Engineer: The target is UPF0178 protein HMPREF0983_01470 from Bacillota, possibly just one domain of it, and the binder is a nanobody.

Target: MPDIYIDADGCPVIEETLQAAEAFGFPVILVCDTSHAFAPENASVLMADKGKDSTDFLLLSHVKKGDLVVTQDYGLAALVLSKQGYAISCNGIPYTTDNINRLLTMRHVSSMERKHKMYGSHAKKRTQQDNERFLDGLYALCEQLKSKEL

Starting nanobody: EVQLQASGGGFVQPGGSLRLSCAASGYTRYYPLMGWFRQAPGKEREFVSAITLYGKGKTYYADSVKGRFTISRDNSKNTVYLQMNSLRAEDTATYYCAPSRFYGDEFPAEFFAYWGQGTQVTVSS

In silico complex, binder last:
């Protein structure tokens, strides 16, 4: 049975992830730093020291083969894939070995360009349709993972 | 909030056909499944058919309707359909649609919510 880990700091889809996890009977673990004091009743919490690197390390030390990680961090996603885990963006797009190198390259190139332009793109307001796209992608991935349990 | 409206019921002779529609207002896409149930007077609601609301739409049928009924969906209209062919007297019931919060291969009515008023199907000569 796969566990679902959420890189919870700044994650816009915690509620949607909990809903999908309940629908398929998958446990949820929220990974966050000490600045996040509360967890939903239907999820476990892993608390890390301050800093994203500490959160990433803690998450990676617990993720097993076949687990799923919800994250916007392409670097973390790549490491999850290297452990034979699954990773999905907060927009419902699974990270794959085919797309991860391209995404990392695109991020690197953009960070060497103007940061304020790149920040503007990342700061686009999230819509209800974005949450629906996330759920469509997450439900499909959860179904795939559920069929492997059989 | 999710609101569901079932329509398309009516009177039909045995062997006839009807197409039911389930139009959703609100965000049924937050749920993995939409189901059709039916209830005859004095009986419990029974499962008829279900379809997943994500991906390509995996379908499920009760044995009593398999081969005669076809469930489908149109995501652009937030609508699920039930095409009922070769209707029989025992298909007479009020038909309801409802989404489920749970994914599985069993469809107990308890997993479904937001029941509307339903639509009456009467199969009589």
């Amino acid at each position: 049975m796969p566990d679902i880990y959420i890189d919870a700091d700044g994650c816009p889809v915690i509620e949607e992830t909990l809903q999908a996890a309940e629908a398929f009977g998958f446990p949820v673990i929220l990974v966050c730093d000490t600045s996040h004091a509360f967890a939903p009743e239907n999820a476990s919490v892993l608390m890390a020291d301050k800093g994203k690197d500490s959160t990433d390390f803690l998450l990676l030390s617990h993720v097993k083969k076949g687990d799923l990680v919800v994250t916007q961090d392409y670097g973390l996603a790549a490491l999850v894939l290297s452990k034979q885990g699954y990773a999905i963006s907060c927009n419902g797009i699974p990270y794959t070995t085919d797309n991860i190198n391209r995404l990392l390259t695109m991020r690197h190139v953009s960070s060497m360009e103007r940061k304020h332009k790149m920040y503007g793109s990342h700061a686009k307001k999230r819509t209800q349709q974005d949450n629906e796209r996330f759920l469509d992608g997450l439900y499909a991935l959860c179904e795939q993972l559920k069929s492997k349990e059989l | 909030e999710v609101q569901l409206q079932a329509s398309g019921g009516g009177f039909v002779q045995p062997g006839g056909s009807l197409r039911l529609s389930c139009a959703a207002s609100g965000y049924t896409r937050y749920y993995p499944l939409m189901g059709w149930f039916r209830q005859a007077p004095g009986k419990e609601r029974e499962f008829v058919s279900a379809i997943t609301l994500y991906g390509k739409g995996k379908t499920y049928y009760a044995d009593s309707v398999k081969g005669r009924f076809t469930i489908s969906r149109d995501n652009s209209k937030n609508t699920v359909y039930l095409q009922m062919n070769s209707l029989r007297a025992e298909d007479t019931a009020t038909y309801y649609c409802a989404p489920s919060r749970f994914y599985g291969d069993e469809f107990p009515a308890e997993f479904f919510a937001y029941w509307g008023q339903g639509t009456q199907v009467t199969v009589s000569s």

Where do they meet?

Analyst: On a helical, largely acidic surface spanning target residues E15 to F24 and E132 to K146. Nanobody numbering is sequential. Every structure, and every gain, loss or tie, is computed rather than measured.

Engineer: What do the nanobody replacements Y30K in CDR1 and Y54R in CDR2 do?

Analyst: The variant scores far below the start. Y30 lies against the target's E132 and L135 and hydrogen-bonds to Q128. Y54 rests on target D136, Y139, A140 and E143, hydrogen-bonding to the last. With both rings gone, no reliable binding mode emerges, and either loss could be responsible.

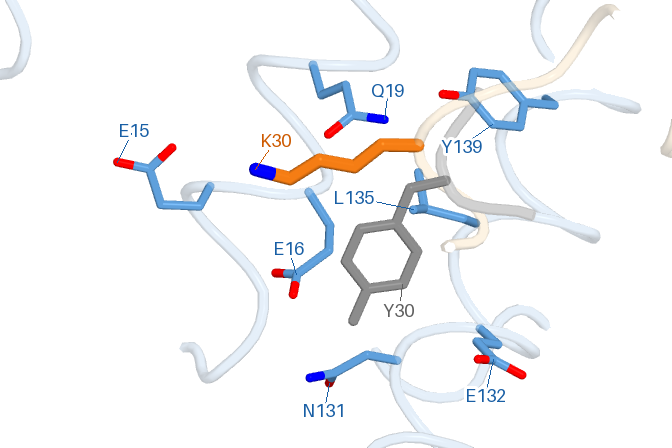
Y30K overlaid on the earlier pose near E132 and L135, with the old side chain gray, the new one orange and target residues blue. Dashes in these pictures mark polar contacts in a single prediction; the text goes by what most predictions agree on, which may be fewer bonds.

Engineer: And Y54R with F102I and E106D in CDR3?

Analyst: That is predicted to diminish binding sharply. Binder F102 leans on target E22 in the start, while E106 has no lasting partner. The variant's placement is uncertain, so its contacts cannot be read.

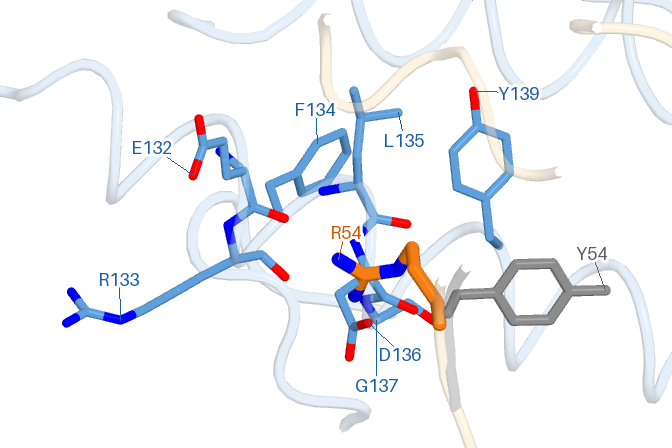
Y54R overlaid on the earlier pose near D136 and Y139.

Engineer: What about just Y54R and F102I?

Analyst: This pair is also far inferior by the score, with no dependable pose, so the drop does not require E106D. Arginine might seem suited to an acidic surface, but it may fit less well than tyrosine's flat ring.

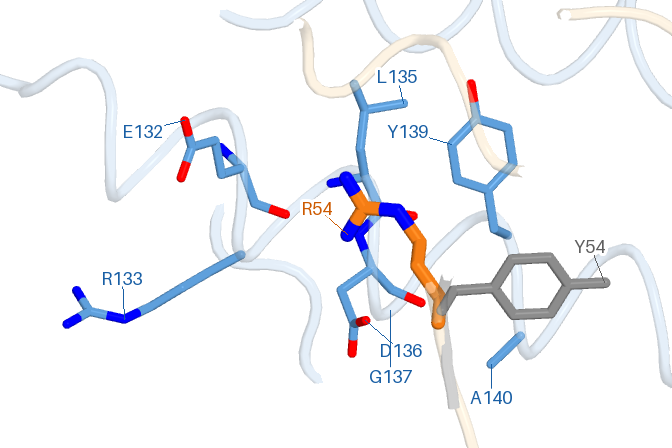
Y54R superimposed on the earlier pose beside D136, Y139 and A140.

Engineer: How do R101K and Y103R in CDR3 fare?

Analyst: They are predicted to boost binding, and this variant becomes the parent sequence. K101 keeps the salt bridge to target E22 and adds packing there. R103 retains tyrosine's backbone hydrogen bond to target A23 and its contact with F24, but trades packing on E143 for a salt bridge. It sits near the target's like-charged K146, which now pairs with binder D105. Binder P32 loses touch with A23. The added charge pairs plausibly explain the gain, though neither replacement is isolated.

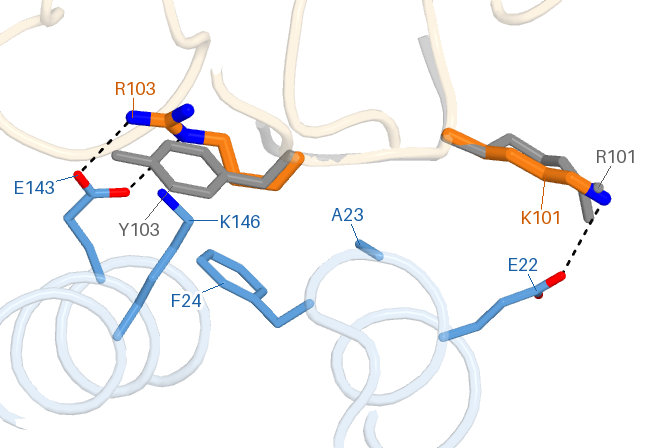
Y103R and R101K with target E22, A23, F24, E143 and K146.

Engineer: Suppose this parent sequence takes Y54R and F102I.

Analyst: The pair is expected to hurt badly. The new CDR3 charges apparently cannot make up for disturbing Y54's patch and F102's contact with target E22, and the pose is unresolved.

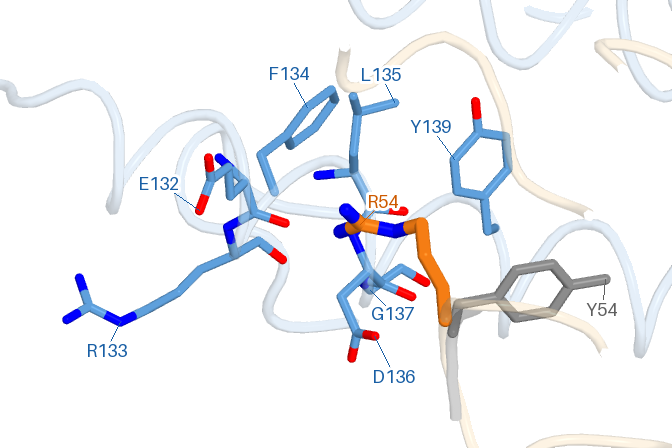
Y54R laid onto the earlier pose near L135, D136 and Y139.

Engineer: What happens with Y30K, Y31R and F102I?

Analyst: This variant scores above the parent sequence and takes its place. K30 gives up tyrosine's contacts with target Q128, E132 and L135, keeps the backbone hydrogen bonds to Q19 and Y139, and forms a salt bridge with D136. Binder R29 gains a salt bridge to target E15 and contact with Q19. R31, like the tyrosine before it, only grazes Q19 and Y139, and I102 merely brushes E22 and A23. Better charge matching may be the reason. Since Y30K and F102I are tolerated here, Y54R is the likely culprit in the earlier drops.

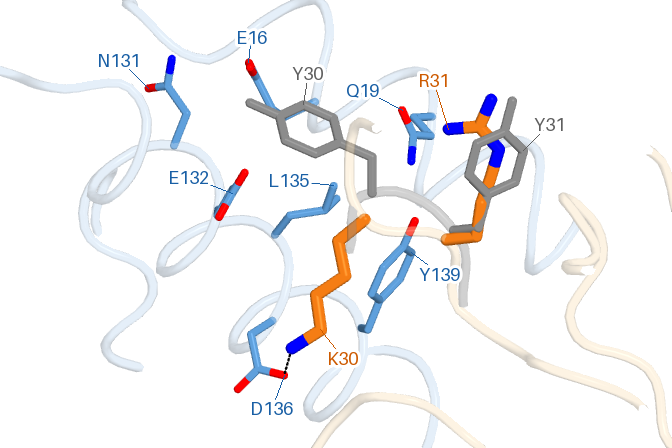
Y30K and Y31R with target Q19, E132, D136 and Y139.

Engineer: Next, R31P, Y54L and G104L?

Analyst: Together they are predicted to be very harmful, leaving no trustworthy pose. Binder R31 and G104 hardly reach the target, whereas leucine cannot reproduce Y54's hydrogen bond to target E143. Adding proline and removing glycine could also distort the loops.

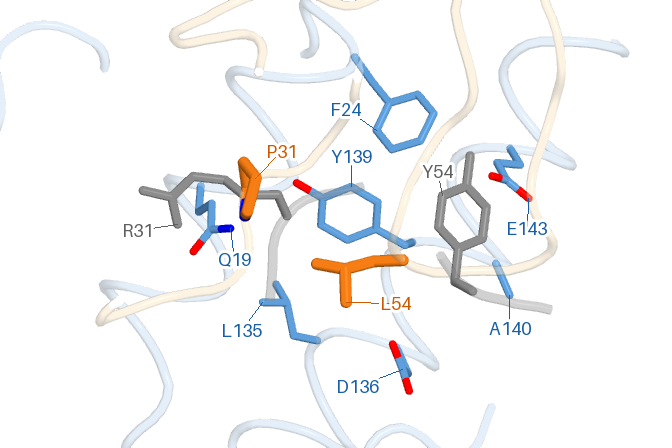
Y54L and R31P near target Q19, Y139, A140 and E143.

Engineer: How about Y27W, L53Y and R103Y?

Analyst: The score puts them far below the parent sequence. Binder Y27 and L53 only skim target E132 and D136, respectively, and restoring tyrosine at 103 forfeits the salt bridge to E143. That loss or the added bulk could explain the uncertain docking.

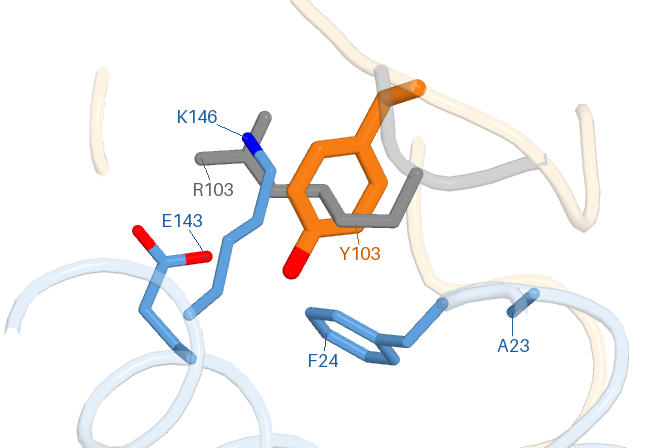
R103Y overlaid on the earlier pose beside A23, F24, E143 and K146.

Engineer: What comes of R31H, Y54S and G55A?

Analyst: Binding is predicted to diminish greatly, with no settled arrangement. Binder R31 and G55 make little direct contact, so I suspect Y54S. Serine has a hydroxyl but is too short to cover target Y139, A140 and E143.

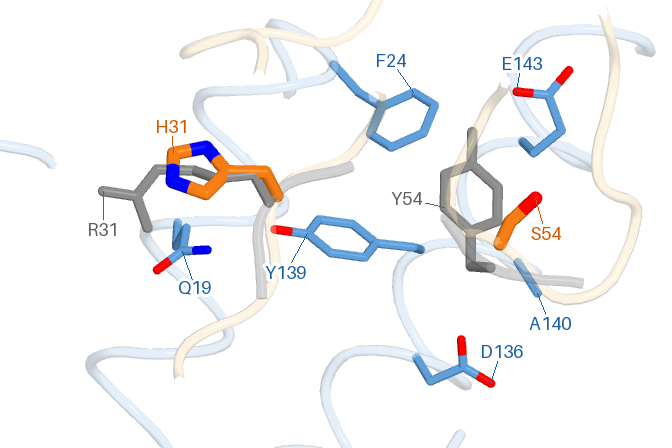
Y54S and R31H overlaid on the earlier pose near Q19, Y139 and E143.

Engineer: And P32A with R103Y?

Analyst: That variant is markedly inferior by the score and has no credible pose. Binder P32 sits against target Y139 and probably stiffens CDR1, while R103 pairs with E143. Tyrosine at 103 supports a pose in the starting design, so I cannot blame it alone.

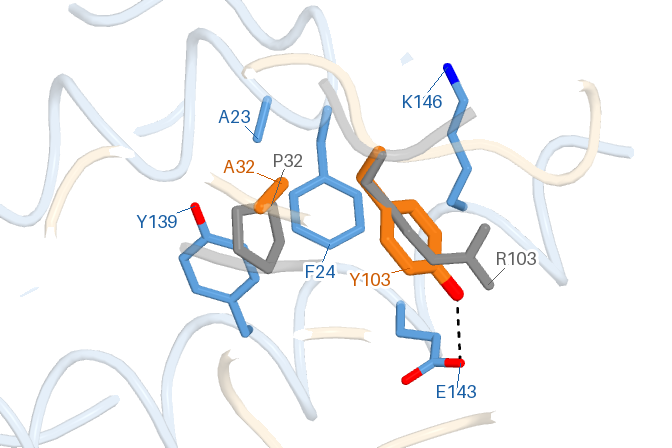
R103Y and P32A with target F24, Y139, E143 and K146.

Engineer: What do R29K, P32R and G55D give?

Analyst: They are expected to hurt considerably, and placement is unclear. In the parent sequence, R29 bridges target E15 and E16, which lysine may do less well. Arginine could crowd P32's spot against Y139, and aspartate at 55 brings negative charge toward an acidic helix.

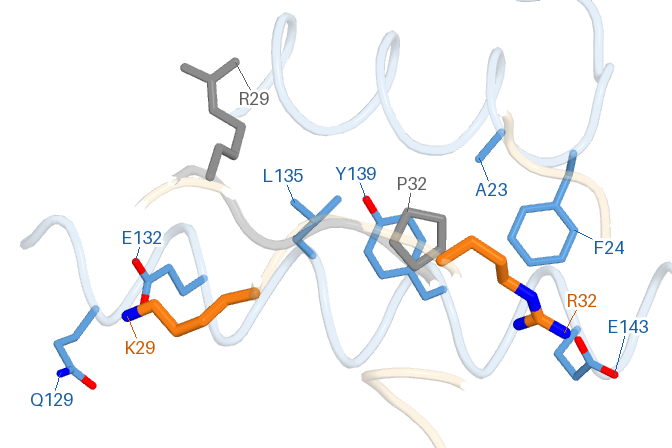
P32R and R29K laid onto the earlier pose near L135 and Y139.

Engineer: Consider K30E, Y54F and D105R.

Analyst: This combination scores far lower and docks ambiguously. Two salt bridges could turn into repulsions: binder 30 with target D136, and binder 105 with target K146. Phenylalanine keeps Y54's ring but lacks the hydroxyl for bonding to E143. Their separate costs are unknown.

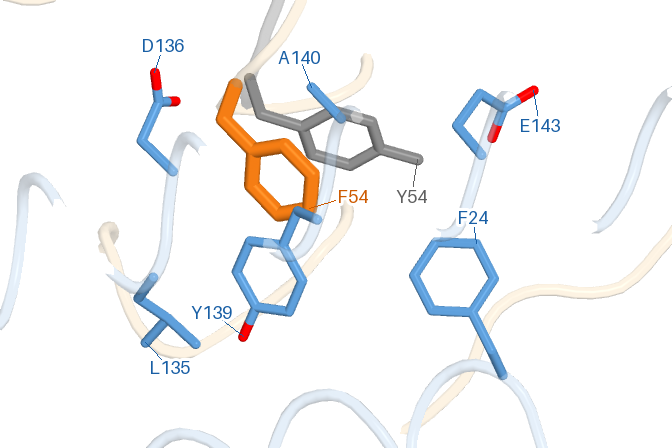
Y54F overlaid on the earlier pose beside Y139, A140 and E143.

Engineer: What about R29S and G55Y?

Analyst: The pair is predicted to be strongly harmful, and no firm pose results. Serine cannot supply R29's salt bridges to target E15 and E16. G55 has no regular partner, but a large ring there may strain CDR2.

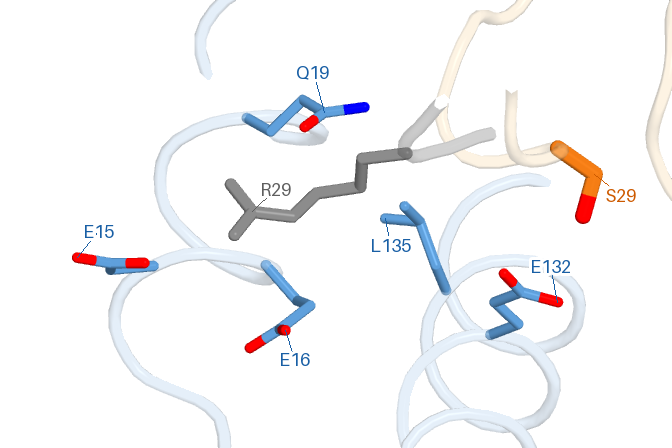
R29S superimposed on the earlier pose near E15, E16 and Q19.

Engineer: How do Y54I, R103F and G104E compare?

Analyst: They score far below the parent sequence. Binder positions 54 and 103 both lose the polar groups that engage target E143. Glutamate at 104 might reach K146, but the pose is too uncertain to tell.

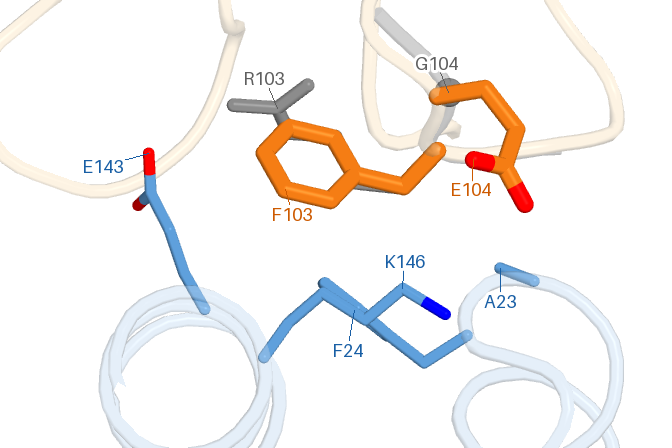
R103F and G104E with target A23, F24, E143 and K146.

Engineer: And T28A with Y54N?

Analyst: These are expected to hurt severely, again without a convincing pose. Binder T28 makes no sustained contact, which points toward Y54N. Asparagine can hydrogen-bond, but lacks tyrosine's reach and broad face.

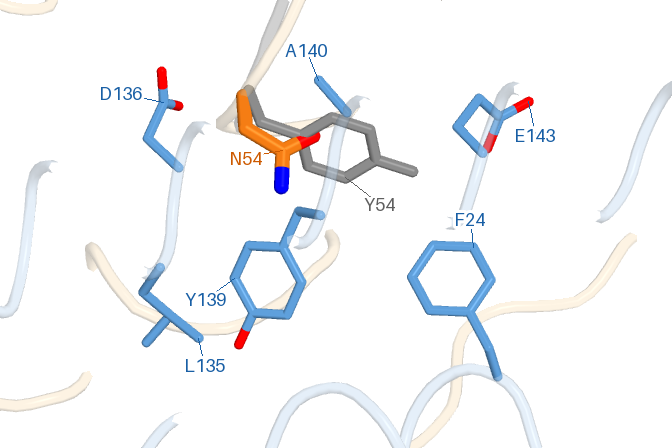
Y54N overlaid on the earlier pose near Y139, A140 and E143.

Engineer: Which design is best overall?

Analyst: The one carrying Y30K, Y31R, R101K, F102I and Y103R. It scores far above the start, with a moderately confident predicted interface.

Final nanobody: EVQLQASGGGFVQPGGSLRLSCAASGYTRKRPLMGWFRQAPGKEREFVSAITLYGKGKTYYADSVKGRFTISRDNSKNTVYLQMNSLRAEDTATYYCAPSKIRGDEFPAEFFAYWGQGTQVTVSS

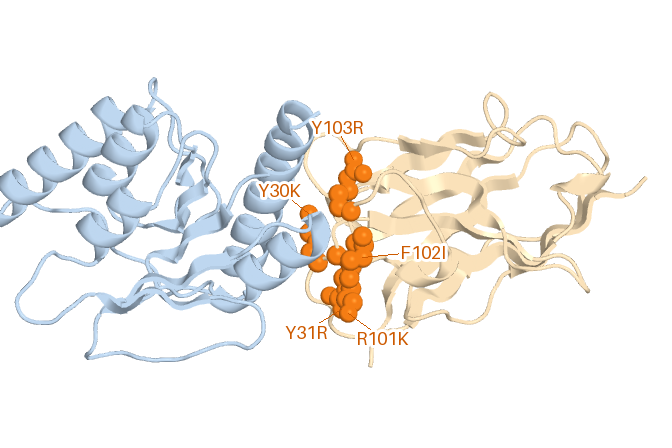
The final complex, with the target pale blue, the binder pale orange and changed side chains as orange spheres.

Engineer: So what does this target want from a binder?

Analyst: The predictions favor matched charges around an aromatic anchor. That means positive side chains at binder 29 for target E15 and E16, at 30 for D136 and at 103 for E143, plus a negative one at 105 for K146. They favor P32 against target Y139, and Y54 covering Y139, A140 and E143. Backbone hydrogen bonds, from binder 30 to Q19 and Y139 and from 103 to A23, complete the interface. They disfavor reversing those charges, removing them or crowding the loops. Above all, they favor keeping tyrosine at 54: every variant that replaces it scores far lower, although each carries other replacements too.